Engineer: The binder covers a stretch of strands on the target, adenylate cyclase, along with a neighbouring loop, part of a helix and the end of the chain. It is a 92-residue minibinder that makes contact through its first and third helices.

Target sequence: MTEATFMSFVPKAKCAKLRALLEAEPAETFRWRERRTFTGSEFYLTGPSSLVREAHEGIAVWLMRDERF

Starting binder: DEALRSMIESFYGAVGYALSLAARLVKRMPSEEAKREFEELEREFKEFYEATRGLSLEEQLRRIRELHDKVDDFARKYAEELRRAEREARAQ

Computed backbone of the complex, before any changes:
Amino acid sequence: MTEATFMSFVPKAKCAKLRALLEAEPAETFRWRERRTFTGSEFYLTGPSSLVREAHEGIAVWLMRDERF
Amino acid sequence: DEALRSMIESFYGAVGYALSLAARLVKRMPSEEAKREFEELEREFKEFYEATRGLSLEEQLRRIRELHDKVDDFARKYAEELRRAEREARAQ
Repeated sequence: MTEATFMSFVPKAKCAKLRALLEAEPAETFRWRERRTFTGSEFYLTGPSSLVREAHEGIAVWLMRDERF
Repeated sequence: DEALRSMIESFYGAVGYALSLAARLVKRMPSEEAKREFEELEREFKEFYEATRGLSLEEQLRRIRELHDKVDDFARKYAEELRRAEREARAQ
């Protein structure tokens, strides 16, 4: 299983919910870190390539519901 | 490499979404300086892949991160005007 890092940019309004979801994930699944900016946050997910790709895609789908500046 | 390309695309998408949302708000703003700065950001976004053609993935990533930071700085610089424009847009 190859390790990979994927980045998702999340608008500020949705960052707290994503943080809560990621904090609930077992640490052994994948690792994550956040770089906060004025408009939102960059969430970096690192772990087994297939798993983090799936998580990255899930975040992208979740973001499509409501877009705000 | 797949991860680098994915990261470039994620930043590019983030810039595109931010610019598309801001476009409707910038129209409501009185500041001509903000409108000129916004137009420059839009141009850089539209020209990104052409301007970076032939560069390494690492350099493309560096440049899209820079553009993303510029958009974030724009939002920070004009934050109050953007919030006012958004309130006015919602009030119809």

Analyst: All the structures and binding outcomes here are computed predictions, not experimental measurements. Each round is compared with the running best, initially that starting binder.

Engineer: The first round is D72→S, in binder helix 3. The aspartate hydrogen-bonds to the target's T37 and T39 and the backbone of F38 and T39, and rests against F38. How does the substitution change predicted affinity?

Analyst: It probably lowers it sharply, and no reliable bound structure emerges. Serine is shorter and uncharged, so it likely cannot replace a carboxylate that accepts several hydrogen bonds from one loop.

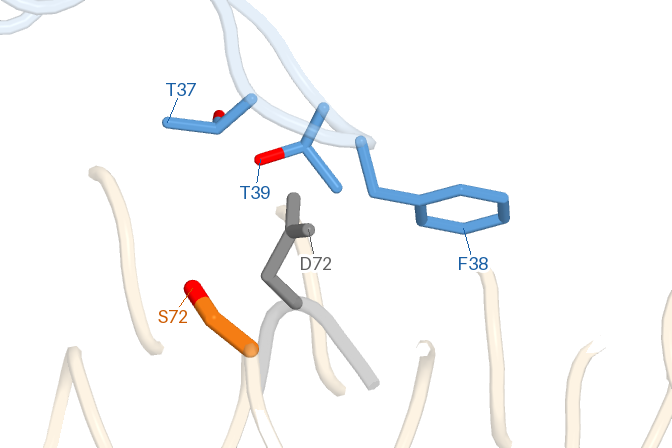
Binder D72→S beside target T37, F38 and T39, with the old side chain gray, the new one orange and target residues blue. The close-ups each come from a single predicted structure, whose polar contacts are dashed; a bond that most other predictions lack is treated as absent in the text.

Engineer: Binder F11, in helix 1, lies against the target's M7 and E42. If the binder carried F11→L, would its predicted binding get stronger?

Analyst: No, it would weaken. Leucine keeps target M7 but misses E42. Elsewhere the binder gains contacts with target F6, R53 and H56 and loses some with Y44, M7 and F69. That reshuffling may matter more than the missing ring.

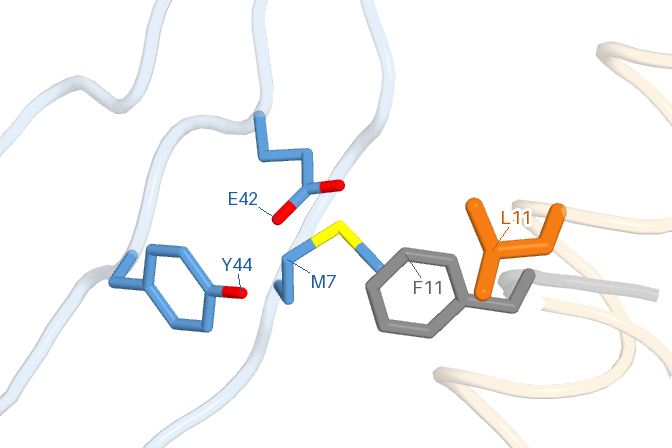
Binder F11→L with target M7, E42 and Y44.

Engineer: Binder A14, also in helix 1, touches target F9. Up, down or flat: what does A14→Y do to modelled binding?

Analyst: Far down, with no trustworthy placement on the target. Alanine lets a helix approach closely, and a tyrosine ring probably has no room here.

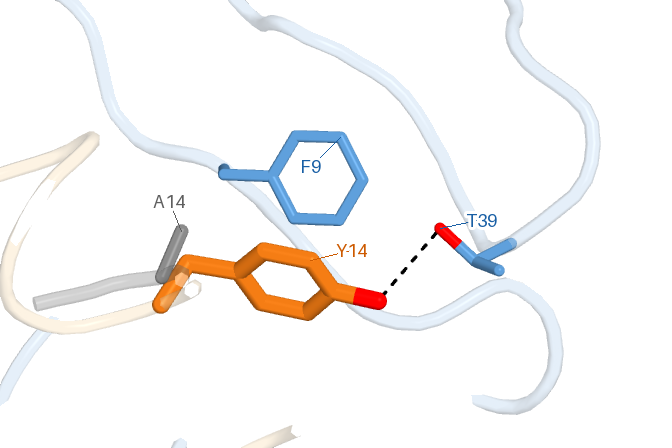
Binder A14→Y with target F9 and T39.

Engineer: Binder R65, in helix 3, forms a salt bridge with target E42 but also sits near the like-charged R35. Is R65→V predicted to improve on the running best?

Analyst: No, it is a large step backward, and the bound arrangement becomes uncertain. Valine removes the repulsion but also the salt bridge, and its branched side chain suits helices poorly. Either cost could contribute.

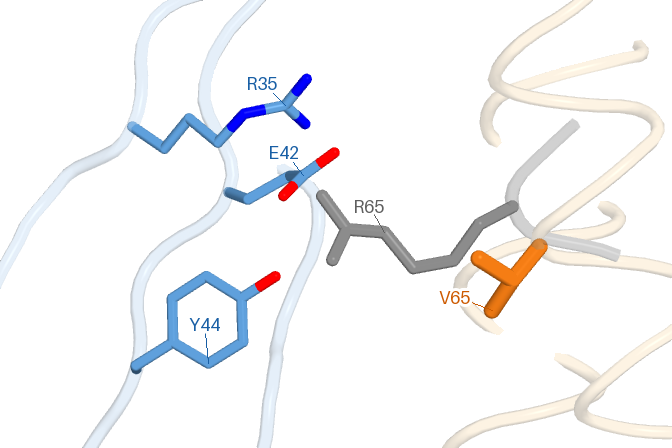
Binder R65→V with target R35, E42 and Y44.

Engineer: Binder L21, in helix 1, leans on R68 and F69 at the end of the target chain. Does L21→K strengthen or weaken the modelled complex?

Analyst: It strengthens it, so K21 enters the running best. Lysine keeps target F69 and lets go of R68, while binder Y17 loses target E67. Those losses don't explain the gain, though this position may simply suit a side chain with a polar tip.

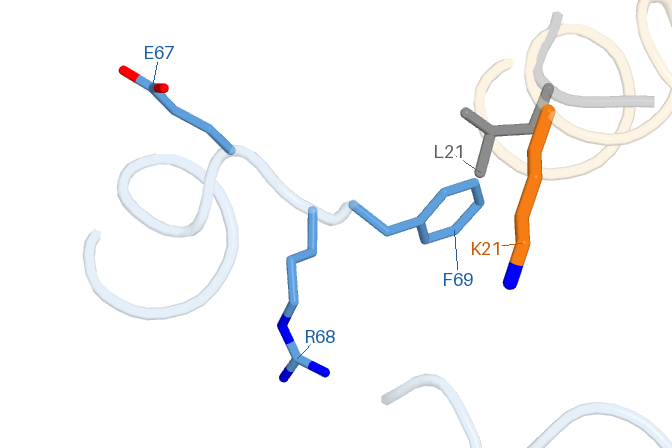
Binder L21→K with target E67, R68 and F69.

Engineer: Binder S10, in helix 1, touches target M7 and hydrogen-bonds to its backbone and to target H56. Where do the predictions sort S10→Q: stronger binder, weaker binder or no change?

Analyst: Weaker binder. Glutamine lies against target M7, S8 and H56 and hydrogen-bonds to the backbone of F9. Both of serine's hydrogen bonds go, and in this setting the longer reach apparently doesn't repay them.

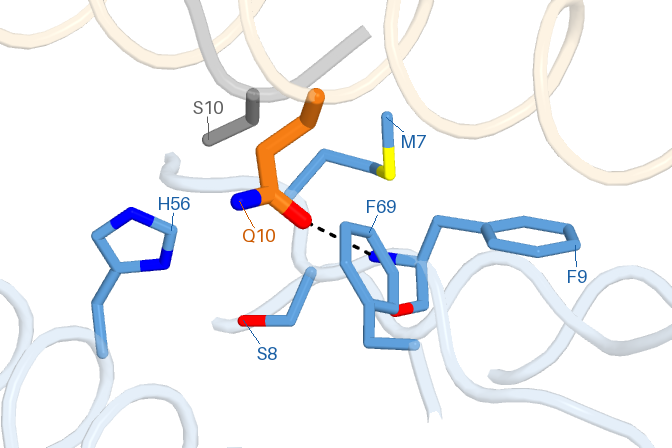
Binder S10→Q with target M7, S8, F9, H56 and F69.

Engineer: The binder's own M7, in helix 1, nestles against the target's T5, M7 and Y44. How does M7→L change expected affinity?

Analyst: It probably lowers it a great deal. Leucine retains only target M7. Both side chains are hydrophobic, so shape is the likely issue: methionine is unbranched and flexible, and can reach where leucine cannot.

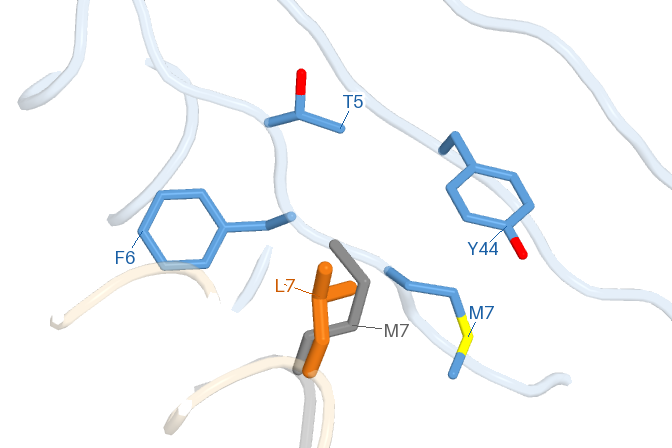
Binder M7→L with target T5, F6, M7 and Y44.

Engineer: Back to binder D72, hydrogen-bonded to the target loop from T37 to T39. Would D72→E make predicted binding stronger?

Analyst: No, it would weaken greatly, leaving no dependable model of the complex. The charge is preserved, so charge alone seems insufficient. The extra methylene probably pushes the carboxylate out of line with the loop's donors.

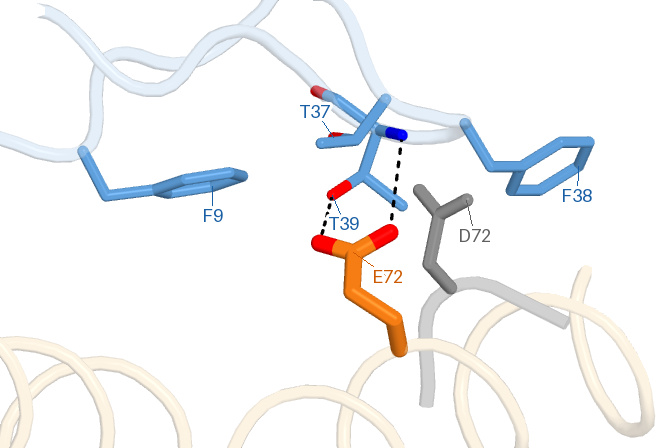
Binder D72→E with target F9, T37, F38 and T39.

Engineer: The same aspartate also presses against target T37 and F38. Is modelled binding up, down or flat with D72→I?

Analyst: Steeply down, again without a credible bound structure. Isoleucine offers hydrophobic surface but no side-chain hydrogen bonds. Together with serine and glutamate, it suggests that the loop needs both aspartate's chemistry and its length.

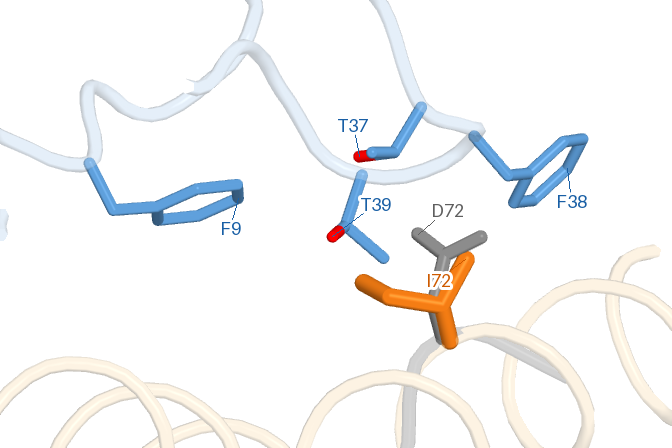
Binder D72→I, laid onto the earlier design's pose, with target F9, T37, F38 and T39.

Engineer: Binder E2, near the start of helix 1, makes a salt bridge with R53 on a target helix. Is E2→Q a predicted improvement?

Analyst: No, a major step backward. Glutamine still hydrogen-bonds to target R53. Since it is nearly the same shape as glutamate, the missing negative charge is the likely cause.

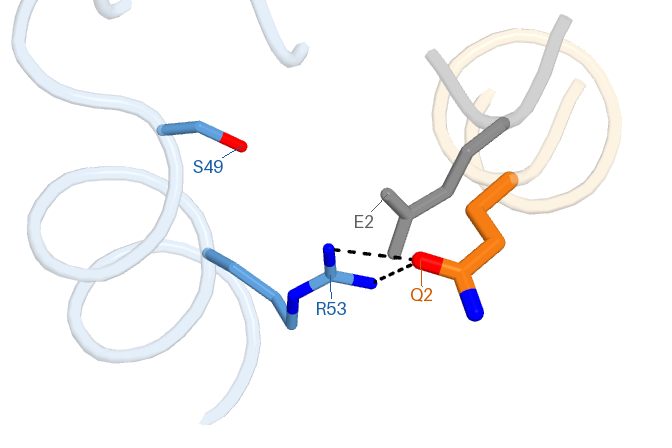
Binder E2→Q with target S49 and R53.

Engineer: Binder R76, in helix 3, lies along the ring of target F38. Does R76→N strengthen or weaken the computed complex?

Analyst: It weakens it severely, and the binder's placement can't be trusted. Asparagine is probably too short to cover the ring as arginine does, and it is less favorable in a helix.

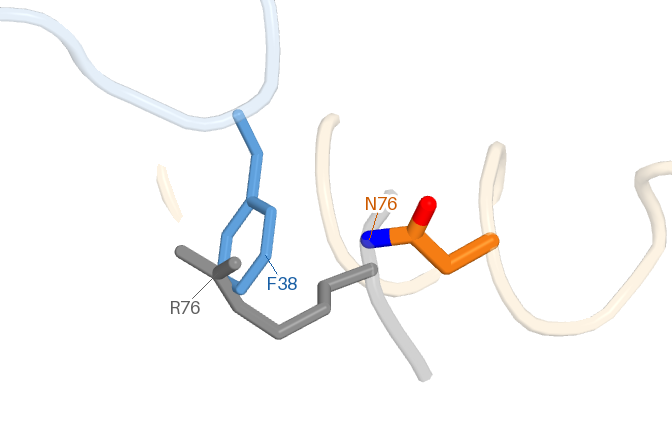
Binder R76→N with target F38.

Engineer: With arginine still against target F38, which predicted bin takes R76→F: stronger, weaker or no change?

Analyst: No appreciable change, so arginine stays. Phenylalanine also contacts target F38. Read alongside asparagine, this suggests that the position needs a large side chain to cover the ring, with positive charge optional.

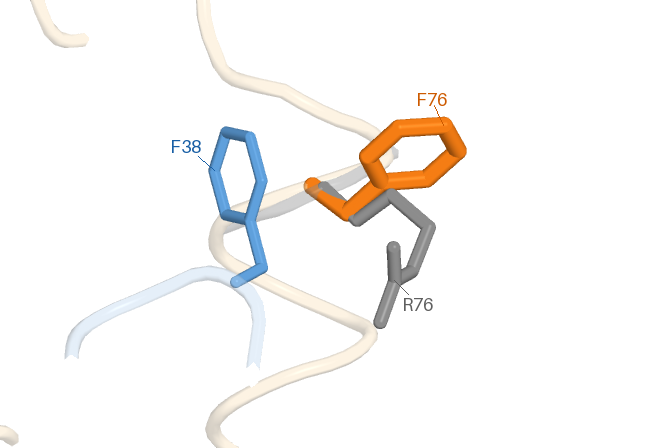
Binder R76→F with target F38.

Engineer: Its neighbour, binder A75, touches target F38 too. What does A75→G do to predicted affinity?

Analyst: It probably lowers it drastically, with no convincing bound arrangement. Glycine removes the methyl group that meets the ring and tends to loosen a helix, and either could be responsible.

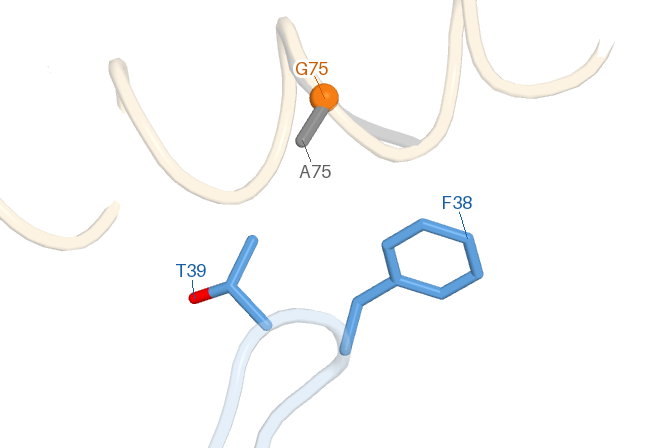
Binder A75→G, laid onto the earlier design's pose, with target F38 and T39.

Engineer: Binder A3, in helix 1, only grazes target T5. If the binder carried A3→F, would modelled binding get stronger?

Analyst: No, it would get much weaker. Phenylalanine does settle against target T5, and binder Y17 picks up target P11. The contacts don't account for the loss, so added contact is no guarantee of a better design.

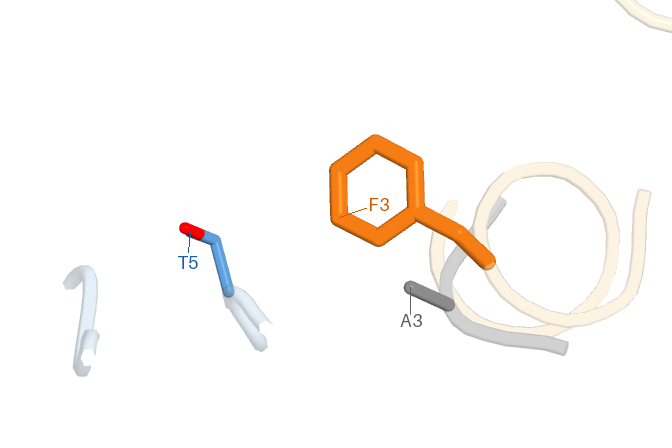
Binder A3→F with target T5.

Engineer: Binder K21 rests on target F69. Up, down or flat for predicted binding with K21→Y?

Analyst: Up, and Y21 replaces lysine in the running best. Tyrosine meets target F38 and T39 instead of F69. Binder A3 and M7 gain target F6, and binder Y17 gains F9. Meanwhile binder H68 loses target F9, and binder D72 loses its hydrogen bond to T37 and its packing with F38. Laying a ring against the loop plausibly helps, though the wider adjustment may contribute.

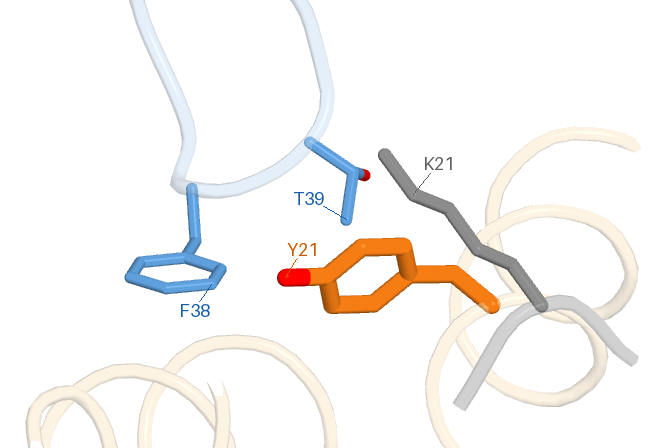
Binder K21→Y, with the old binder laid onto the new pose, beside target F38 and T39.

Engineer: This round combines S10→Q and H68→F. Binder S10 touches target M7 and hydrogen-bonds to its backbone, while binder H68, in helix 3, touches and hydrogen-bonds to target E42. Is the pair predicted to improve on the running best?

Analyst: Yes, and both are carried forward. Binder Q10 contacts target M7 and H56 and hydrogen-bonds to the backbone of F9. Binder F68 leaves target E42 for F9 and T37, plausibly a good setting for a nonpolar ring. Among other shifts, binder E2 gains target F6 and binder Y21 loses T39. Neither substitution can take the credit: H68→F is never seen alone, and S10→Q alone does worse in an earlier background.

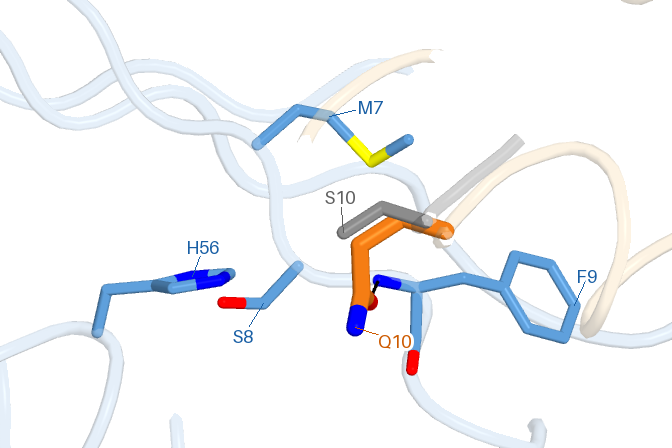
Binder S10→Q with target M7, S8, F9 and H56.

Engineer: Binder A75 still sits against target F38. Does A75→L strengthen or weaken the predicted complex?

Analyst: It does neither to speak of, so alanine stays. Leucine keeps the contact, but binder Y17 loses target F9, and binder D72 loses its packing with F38 and its bond to the T39 backbone. Considering glycine too, a helix-friendly side chain seems necessary, while extra bulk brings no net benefit.

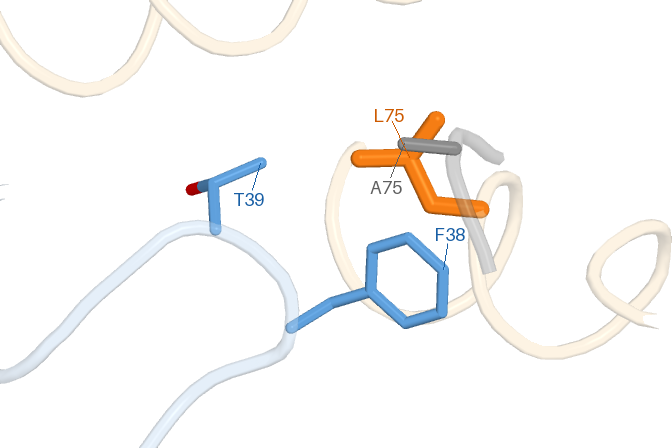
Binder A75→L with target F38 and T39.

Engineer: Binder F68 fits against target F9 and T37. Do the predictions sort F68→W as stronger, weaker or unchanged?

Analyst: Much weaker, with no reliable bound structure. Histidine and phenylalanine are both accommodated here, so tryptophan's double ring is probably too large for the space.

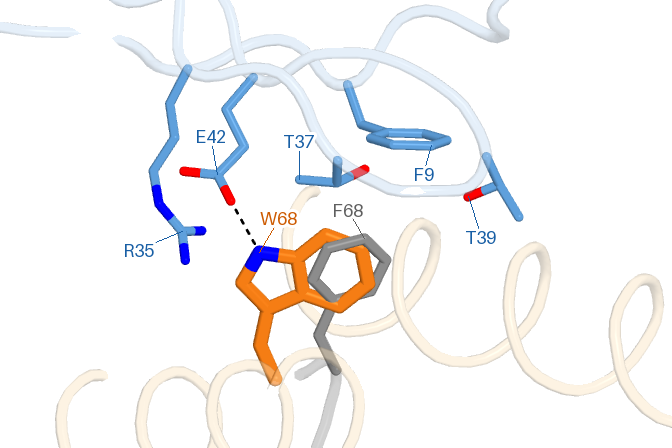
Binder F68→W with target F9, R35, T37, T39 and E42.

Engineer: Binder F11 still contacts target M7 and E42, now with Q10, Y21 and F68 in the binder. How does F11→L change predicted affinity here?

Analyst: It probably leaves it about unchanged, so phenylalanine stays. Leucine again keeps only target M7, but this time binder R65 gains a salt bridge to target E42 and a hydrogen bond to Y44. These may offset the loss, which would explain why the same substitution is costly in the starting design and neutral here.

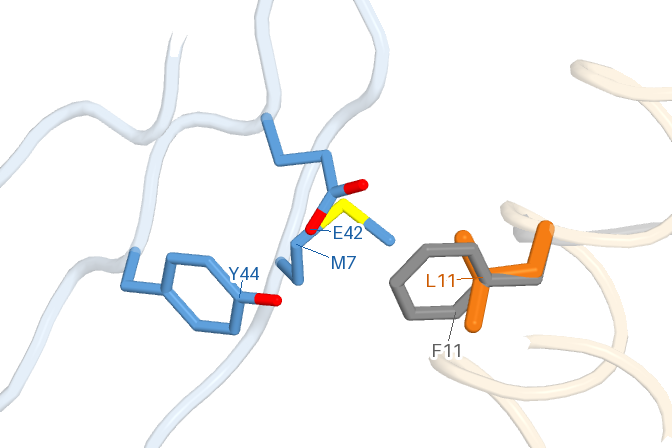
Binder F11→L with target M7, E42 and Y44.

Engineer: Which design comes out best overall?

Analyst: The one carrying S10→Q, L21→Y by way of lysine, and H68→F. It is predicted to bind far better than the start, and its interface is modelled with confidence.

Final binder: DEALRSMIEQFYGAVGYALSYAARLVKRMPSEEAKREFEELEREFKEFYEATRGLSLEEQLRRIRELFDKVDDFARKYAEELRRAEREARAQ

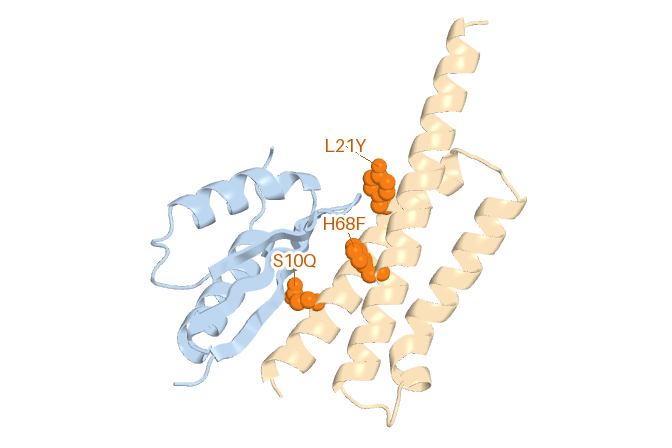
The whole final complex, with the target pale blue, the binder pale orange and side chains that differ from the start as orange spheres.

Engineer: So what does this target want from a binder?

Analyst: At the target's loop from T37 to T39, the predictions favor aspartate at binder position 72, where serine, glutamate and isoleucine all do far worse. They also favor surrounding target F38 with the binder's Y21, A75, A79 and a large residue at 76, either arginine or phenylalanine.

Along the target's strands, they favor methionine at binder position 7 and alanine at 14, with Q10 and F68 supported as a pair, both meeting target F9. Phenylalanine is the safer choice at binder position 11, where leucine's cost depends on its surroundings.

Among charged residues, they favor binder E2 opposite target R53, and the final model also pairs binder D69 with target R35. Binder R65 is preferred to valine, though its salt bridge to target E42 is absent from that model.

On the binder, the predictions argue against bulky rings at 3 and 14, tryptophan at 68, leucine at 7, glycine at 75, asparagine at 76 and removing the charge at 2.